User: The target is the putative uridine kinase C227.14 from Schizosaccharomyces pombe: MALQVDAPDVSSYDELYNRAVELLKHQQRVLIGLAGGPGSGKSTLCAILAKAWNERFGSEIVKIIPMDGFHYSLEELDRFDNPEKARALRGAEWTFDADLFYSLVRLMKKITDRELYAPSFDHAIGDPVVDDICVEPKNRILIFEGNYLLLNKPPWSDACKLYDIKAYLPVEHSVARARVAHRHLVSGLCATEEEAIERTDRNDMINLTFVEKNMVTPDIVLQQLRLKTVKTSSL

The starting binder is this nanobody: QWQLVESGGGLVQAGGSLRLSCTASGFTFRKWYMGWYRQTAGNEREWVAAITFGGKTIYADSVKGRFTISRDNAKNTVYLQMNSLKPEDTAVYYCAAIPEPGDFDSWGQGTPVTVSS

This is the structural model for those sequences.
């Protein structure tokens, strides 16, 4: 008896893949800036695409660089004029080290023949980890993903001039709100559903609205990831 | 405006050692990759070594095991310790923040190194 299961439908993103692969005929490295507000599902989408595209290409041609690694550390936030506010509003645009992010995008665009390193974010520690992501010459498609990648404000907007493809993943506000509140509860950031919703409304939904009002025009507007039913053989 | 001043070059016999220094001003030194490049007459600059924000070191194959890059963020200084020098290491050595703001107009004069056989 064959099993029917739901699997991600990655074919909706073939345009993005085909544009990236076409560019690789003429340049060593292709940079994709993939933006979406909090709760858009951009991190999950990027992980699924990287897996599918690397399998399709037959090597680790795709590397993901999340913007999360570019948070100011908690120690750095404690040096702000109002550290309590900076910690409470972590995730807002000004709590990220945009100058460091821009310098890394320039580095990854210019230097393609040796390993380079980017910071990651360790959710267990709650802070960035320097030099944790290794980008190798074989990683010819880099997907930068985060809230503010297409923000029309320097230096974010300067980085936009370096992306070969600007992609945006929109999300309905009610869907984003539910997703983010659930994530705050499951992660233990909030102890109750009421607390999680309040935090989401006071921080994440404000950040989502900020992104929507202040972004450059994307080259591609992506659809939310959908599932399709596929048949599997009994394992 | 970024300013980079290289020093420590000179004439040395093959198998010898030199230590190069580069002092930087005009930018937030500790947040940048720093690197060394070298150039021989009639050729493009070639990358030699880099040191990351977190202190990881990366070397061109031709110098790996012989050269060591380091940095002192308190002094805004990057170093290149060159051991077991060979005549083919003869070049003018330059430091840079990687990537540089703007074009190569921000290069210093460099520091010449000559390795005699």
């Amino acid at each position: 008896m064959a099993l029917q299961v739901d699997a991600p439908d990655v074919s909706s993103y073939d345009e993005l893949y085909n544009r990236a692969v076409e560019l690789l005929k003429h340049q060593q490295r292709v940079l994709i800036g993939l933006a979406g507000g909090p709760g858009s599902g951009k991190s999950t989408l990027c992980a699924i695409l990287a897996k599918a595209w690397n399998e399709r290409f037959g090597s680790e041609i795709v590397k993901i660089i999340p913007m999360d690694g570019f948070h100011y550390s908690l120690e750095e936030l404690d040096r702000f004029d109002n550290p309590e506010k900076a910690r409470a509003l972590r995730g807002a645009e000004w709590t990220f080290d945009a100058d460091l992010f821009y310098s890394l995008v320039r580095l990854m665009k210019k230097i393609t023949d040796r390993e380079l390193y980017a910071p990651s974010f360790d959710h267990a520690i709650g802070d960035p980890v320097v030099d944790d992501i290794c980008v190798e010459p074989k990683n010819r498609i880099l997907i930068f993903e985060g809230n503010y990648l297409l923000l029309n404000k320097p230096p974010w907007s300067d980085a936009c001039k370096l992306y070969d493809i600007k992609a945006y993943l929109p999300v309905e506000h009610s869907v984003a709100r539910a997703r983010v509140a659930h994530r705050h509860l499951v992660s233990g950031l909030c102890a109750t559903e009421e607390e999680a919703i309040e935090r989401t409304d006071r921080n994440d939904m404000i950040n989502l609205t900020f992104v929507e009002k202040n972004m450059v025009t994307p080259d591609i507007v992506l659809q939310q990831l959908r599932l399709k039913t596929v048949k599997t053989s009994s394992l | 405006q970024w300013q980079l001043v290289e020093s420590g070059g000179g004439l040395v016999q093959a198998g010898g050692s030199l230590r190069l220094s580069c002092t930087a001003s005009g930018f937030t030194f500790r947040k940048w990759y720093m690197g060394w490049y070298r150039q021989t007459a009639g050729n493009e600059r070639e990358w030699v070594a880099a040191i990351t924000f977190g202190g990881k070191t990366i070397y061109a194959d031709s110098v790996k095991g012989r050269f060591t890059i380091s940095r002192d963020n308190a002094k805004n200084t990057v170093y290149l310790q060159m051991n077991s020098l060979k005549p083919e290491d003869t070049a003018v050595y330059y430091c840079a923040a990687i990537p540089e703001p703007g074009d190569f107009d921000s290069w210093g004069q460099g520091t010449p190194v000559t390795v005699s056989s």

Where does it sit?

Reply: It covers a helical face carrying the target's Leu100, Leu104 and Leu107, along with nearby Ile111, Leu116 and Tyr117. Charged target residues border this hydrophobic patch, including Asp97, Asp99, Asp131, Arg106, Lys110 and Arg114. Numbering runs sequentially along each chain, with no antibody scheme. The structures and every shift in binding come from computation, not experiment.

User: What does W32N do in the binder's CDR1?

Reply: It is predicted to leave binding about the same. Trp32 rests against the target's Ser103, and the smaller Asn32 hydrogen-bonds to that serine instead. The binder's Lys31 and Pro99 pick up contacts too, but with no net benefit, so the starting design remains the current lead.

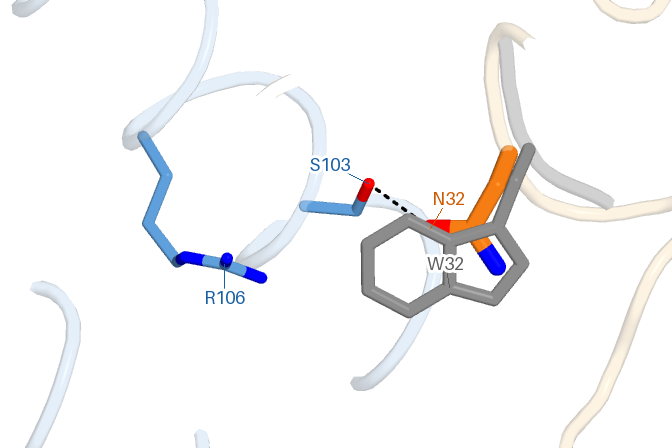
W32N beside the target's Ser103 and Arg106, with the old side chain gray, the new one orange and target residues blue. Throughout, dashed lines are the polar contacts of just the one model drawn; the text goes by what most predictions agree on, which may be fewer bonds.

User: And Y33F, next door?

Reply: This variant underperforms in silico and is set aside. Tyr33 lies against the target's Leu107 and hydrogen-bonds to the backbone of its Tyr117. Phenylalanine lacks the hydroxyl for that bond, which may explain the loss, although Phe33 cannot be placed reliably.

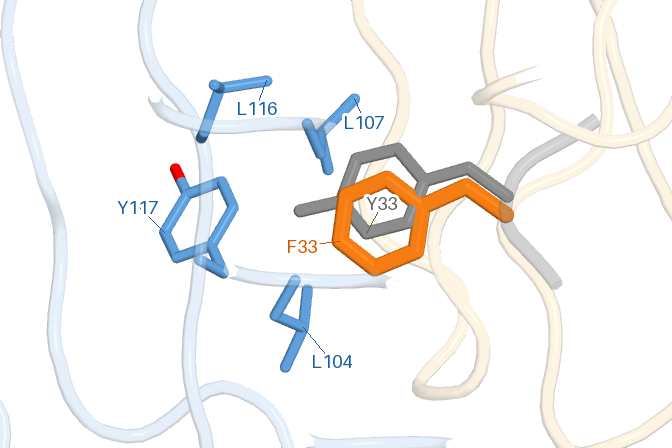
Y33F with the target's Leu104, Leu107, Leu116 and Tyr117.

User: How does I98F in CDR3 fare?

Reply: It comes out level in the prediction, so Ile98 stays. Both side chains touch the target's Leu107 and Ile111, and the ring also reaches its Lys110. Among other small rearrangements, the salt bridge to the target's Asp97 passes from the binder's Lys31 to Arg30. This spot seems to accept either hydrophobic shape.

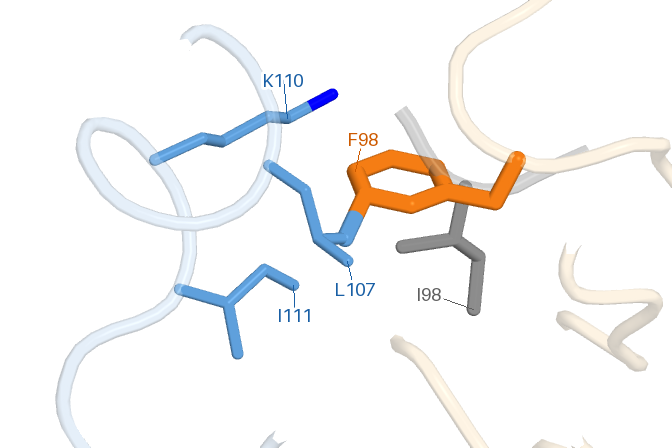
I98F with the target's Leu107, Lys110 and Ile111.

User: What about W32Y?

Reply: It is superior by the score and becomes the current lead. Where Trp32 leans on the target's Ser103, Tyr32 only grazes that serine and Arg106, so the contacts do not explain the gain. A slimmer aromatic ring may suit the loop, but shrinking the residue is not enough, since asparagine brings no benefit.

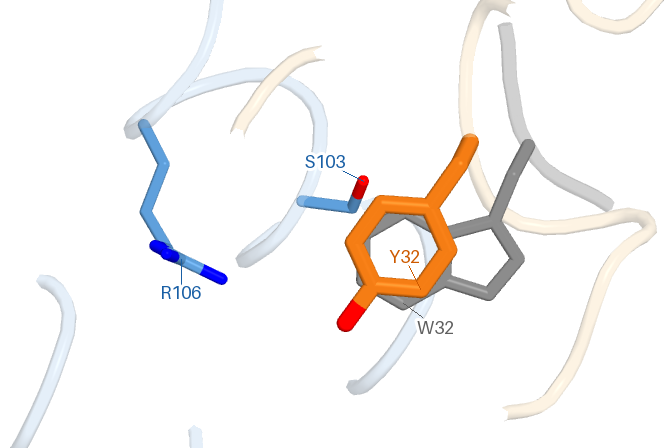
W32Y near the target's Ser103 and Arg106.

User: With Tyr32 in place, what happens with T52D in CDR2?

Reply: It is predicted to impair binding severely and is dropped. Thr52 sits against the target's Tyr117 and hydrogen-bonds to its Asp131. The position of Asp52 is uncertain, but a likely cause is that a negative charge replaces a hydrogen-bond donor right beside another carboxylate.

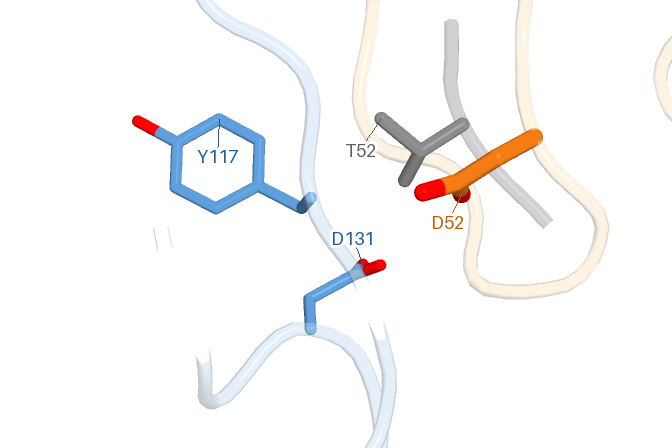
T52D with the target's Tyr117 and Asp131.

User: Back in CDR1, how does K31S compare?

Reply: It roughly ties with the current lead, which keeps Lys31. The lysine forms salt bridges with the target's Asp97 and Asp99. Serine gives these up but still touches the target's Leu100 and keeps the backbone hydrogen bond to its Ser103. A new hydrogen bond from the binder's Tyr32 to the target's Arg106 may compensate, or lysine's salt bridges may simply be worth little.

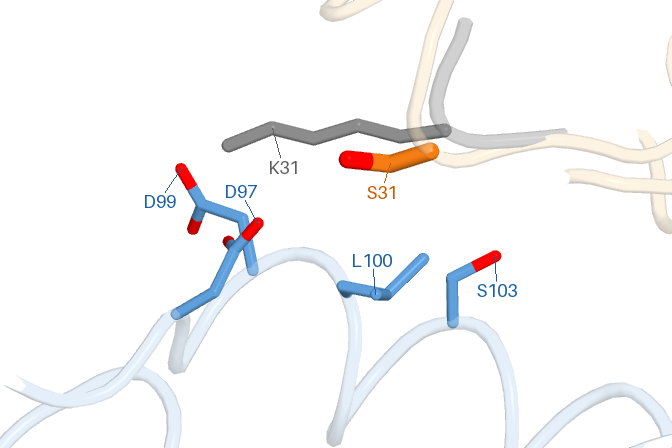
K31S with the target's Asp97, Asp99, Leu100 and Ser103.

User: And K31R?

Reply: This variant comes out far ahead in the prediction, and the current lead now carries W32Y and K31R. Arg31 has the same target partners as lysine: Asp97, Asp99, Leu100 and Ser103. The binder's Gly54 even loses its backbone hydrogen bond to the target's Asp131, so extra contacts are not the explanation. Arginine's broad guanidinium group may engage the two carboxylates with better geometry, which would fit lysine doing no better than serine.

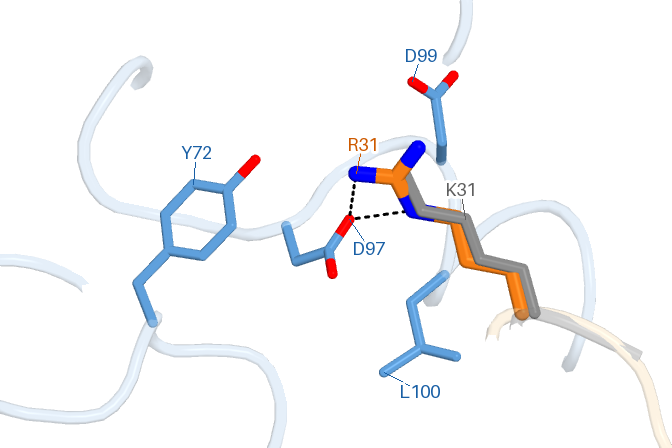
K31R with the target's Tyr72, Asp97, Asp99 and Leu100.

User: What does F53Y do in CDR2?

Reply: It is expected to reduce affinity, so Phe53 stays. Tyrosine keeps phenylalanine's contacts with the target's Leu100 and Leu104 and extends to its Pro119 and Val130. However, the binder's Tyr33, Ile58 and Ile98 lose touch with the target's Leu116, Tyr117 and Ile111, respectively. Fitting a hydroxyl into these oily surroundings may disturb packing elsewhere.

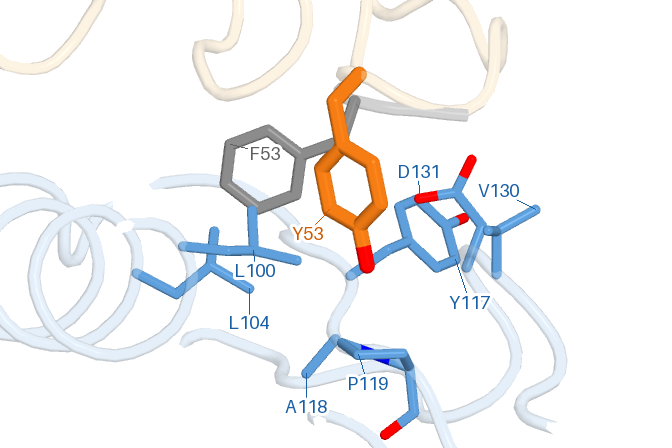
F53Y among the target's Leu100, Leu104, Tyr117, Pro119, Val130 and Asp131.

User: How about A50K, also in CDR2?

Reply: It is far inferior by the score and is not kept. Ala50 has no lasting contact with the target, while Lys50 brushes the target's Ile111, Arg114 and Leu116. A positive charge beside two hydrophobic residues and an arginine is probably costly. The binder's Thr52 and Ile58 also lose their packing against the target's Tyr117.

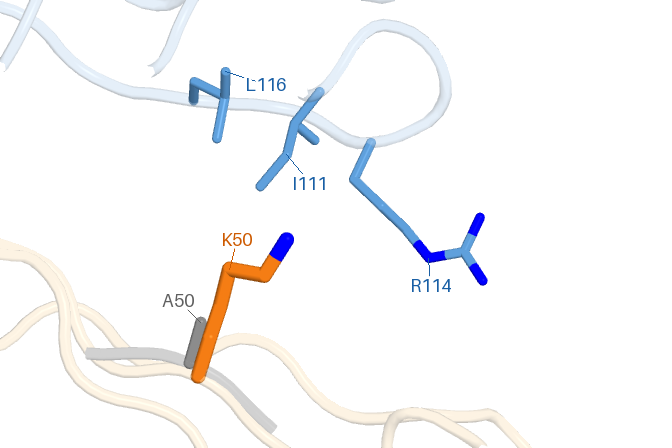
A50K with the target's Ile111, Arg114 and Leu116.

User: And A50F?

Reply: It outperforms the current lead in silico and is carried forward with W32Y and K31R. Phe50 settles against the target's Ile111, Arg114 and Leu116, which alanine does not steadily reach, and the binder's Pro99 gains contact with the target's Ser103. The contrast with lysine suggests a vacant space that rewards an uncharged, hydrophobic filling.

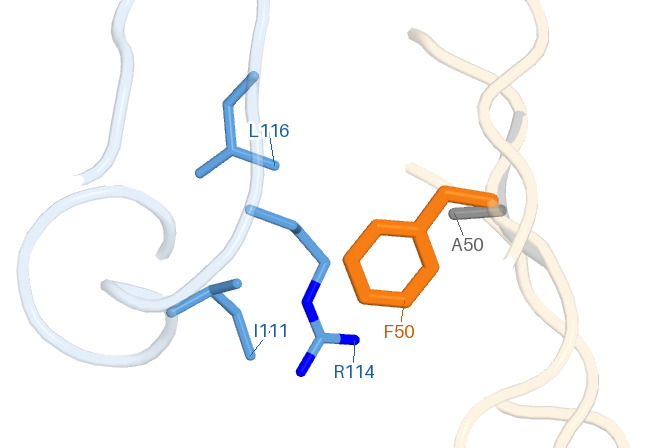
A50F with the target's Ile111, Arg114 and Leu116.

User: On that background, what does Y33S do?

Reply: It falls far behind in the prediction and is discarded. In the current lead, Tyr33 lies against the target's Leu107 and Leu116 while bonding to the backbone of its Tyr117. Ser33 has no dependable modelled position, but it is presumably too short to do either job, despite its hydroxyl.

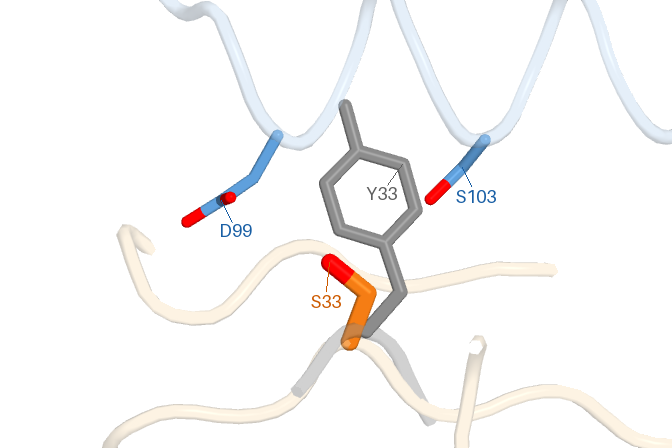
Y33S, with the old binder laid onto the new pose, and the target's Asp99 and Ser103.

User: What about Y33M?

Reply: It is expected to reduce affinity sharply, so the current lead stands. Methionine still touches the target's Leu107 and Leu116 but cannot replace tyrosine's hydrogen bond. Although the binder gains some polar contacts elsewhere, its Arg31 loses the target's Leu100 and Ser103, and its Phe50 loses the target's Leu116. Hydrophobic contact alone appears insufficient here.

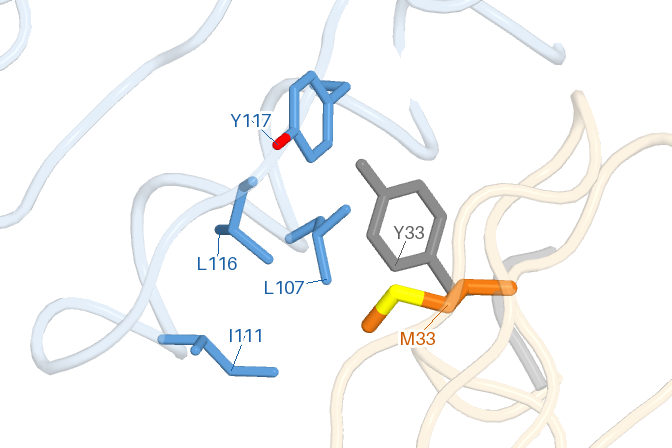
Y33M with the target's Leu107, Ile111, Leu116 and Tyr117.

User: How does E100Q in CDR3 fare?

Reply: It is about even by the score, and Glu100 is retained. Glutamine loses glutamate's salt bridges to the target's Arg106 and Lys110 but keeps the backbone hydrogen bond to that arginine. Those charge pairs seem to add little, perhaps because water competes for them.

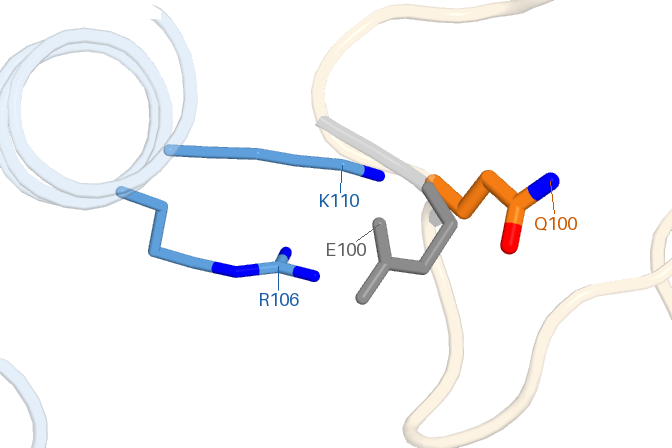
E100Q with the target's Arg106 and Lys110.

User: And Y33V?

Reply: It underperforms by a wide margin in silico and is not adopted. Val33 keeps none of tyrosine's steady contacts with the target's Leu107, Leu116 and Tyr117, and the binder shifts. Its Arg30 loses the salt bridge to the target's Asp97, while its Arg31 trades the target's Asp99 for Glu76. A short, branched side chain probably cannot anchor the original arrangement.

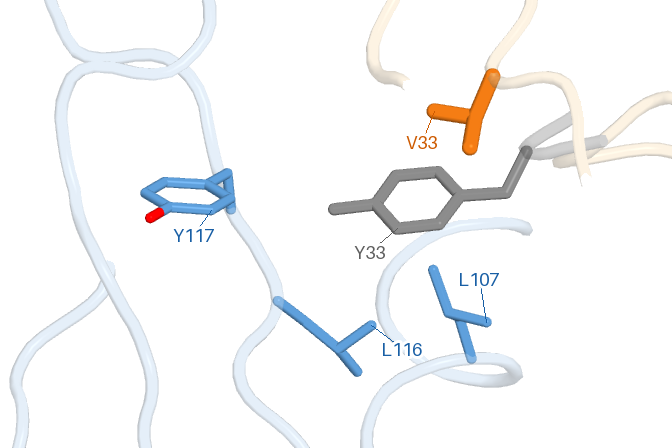
Y33V with the target's Leu107, Leu116 and Tyr117.

User: Which design ranks highest overall?

Reply: The variant combining K31R, W32Y and A50F, which comes out far ahead of the start and has a confidently predicted interface. Its sequence is: QWQLVESGGGLVQAGGSLRLSCTASGFTFRRYYMGWYRQTAGNEREWVAFITFGGKTIYADSVKGRFTISRDNAKNTVYLQMNSLKPEDTAVYYCAAIPEPGDFDSWGQGTPVTVSS

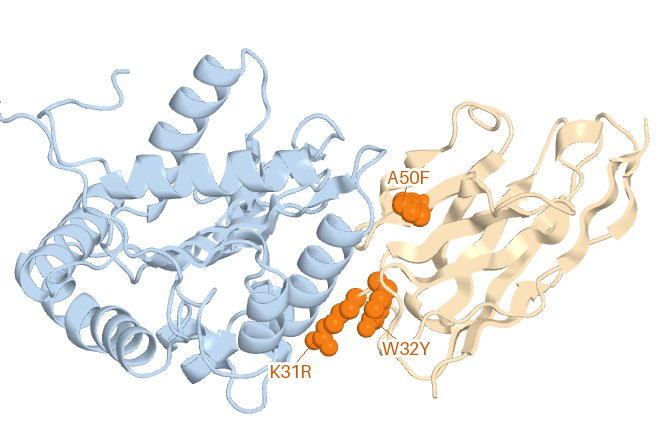
The whole final complex, with the target pale blue, the binder pale orange and side chains that differ from the start as orange spheres.

User: So what does this target want from a binder?

Reply: The predictions favor aromatic side chains over the hydrophobic patch. The binder's Tyr33 combines leucine packing with a hydrogen bond to the target's backbone, and phenylalanine, methionine, serine and valine all fall short of it. The binder's Phe50 covers the target's Ile111, Arg114 and Leu116, and its Phe53 covers the target's Leu100 and Leu104. Binder position 98 accepts isoleucine or phenylalanine, while position 32 prefers tyrosine for unclear reasons.

Around that patch, they favor arginine at binder position 31, facing the target's Asp97 and Asp99, and a neutral hydrogen-bond donor, threonine, at position 52, facing the target's Asp131. The charge at binder position 100 appears optional. They disfavor an acid at 52, lysine at 50, an added hydroxyl at 53 and, at 33, the loss of tyrosine's hydroxyl or especially its ring.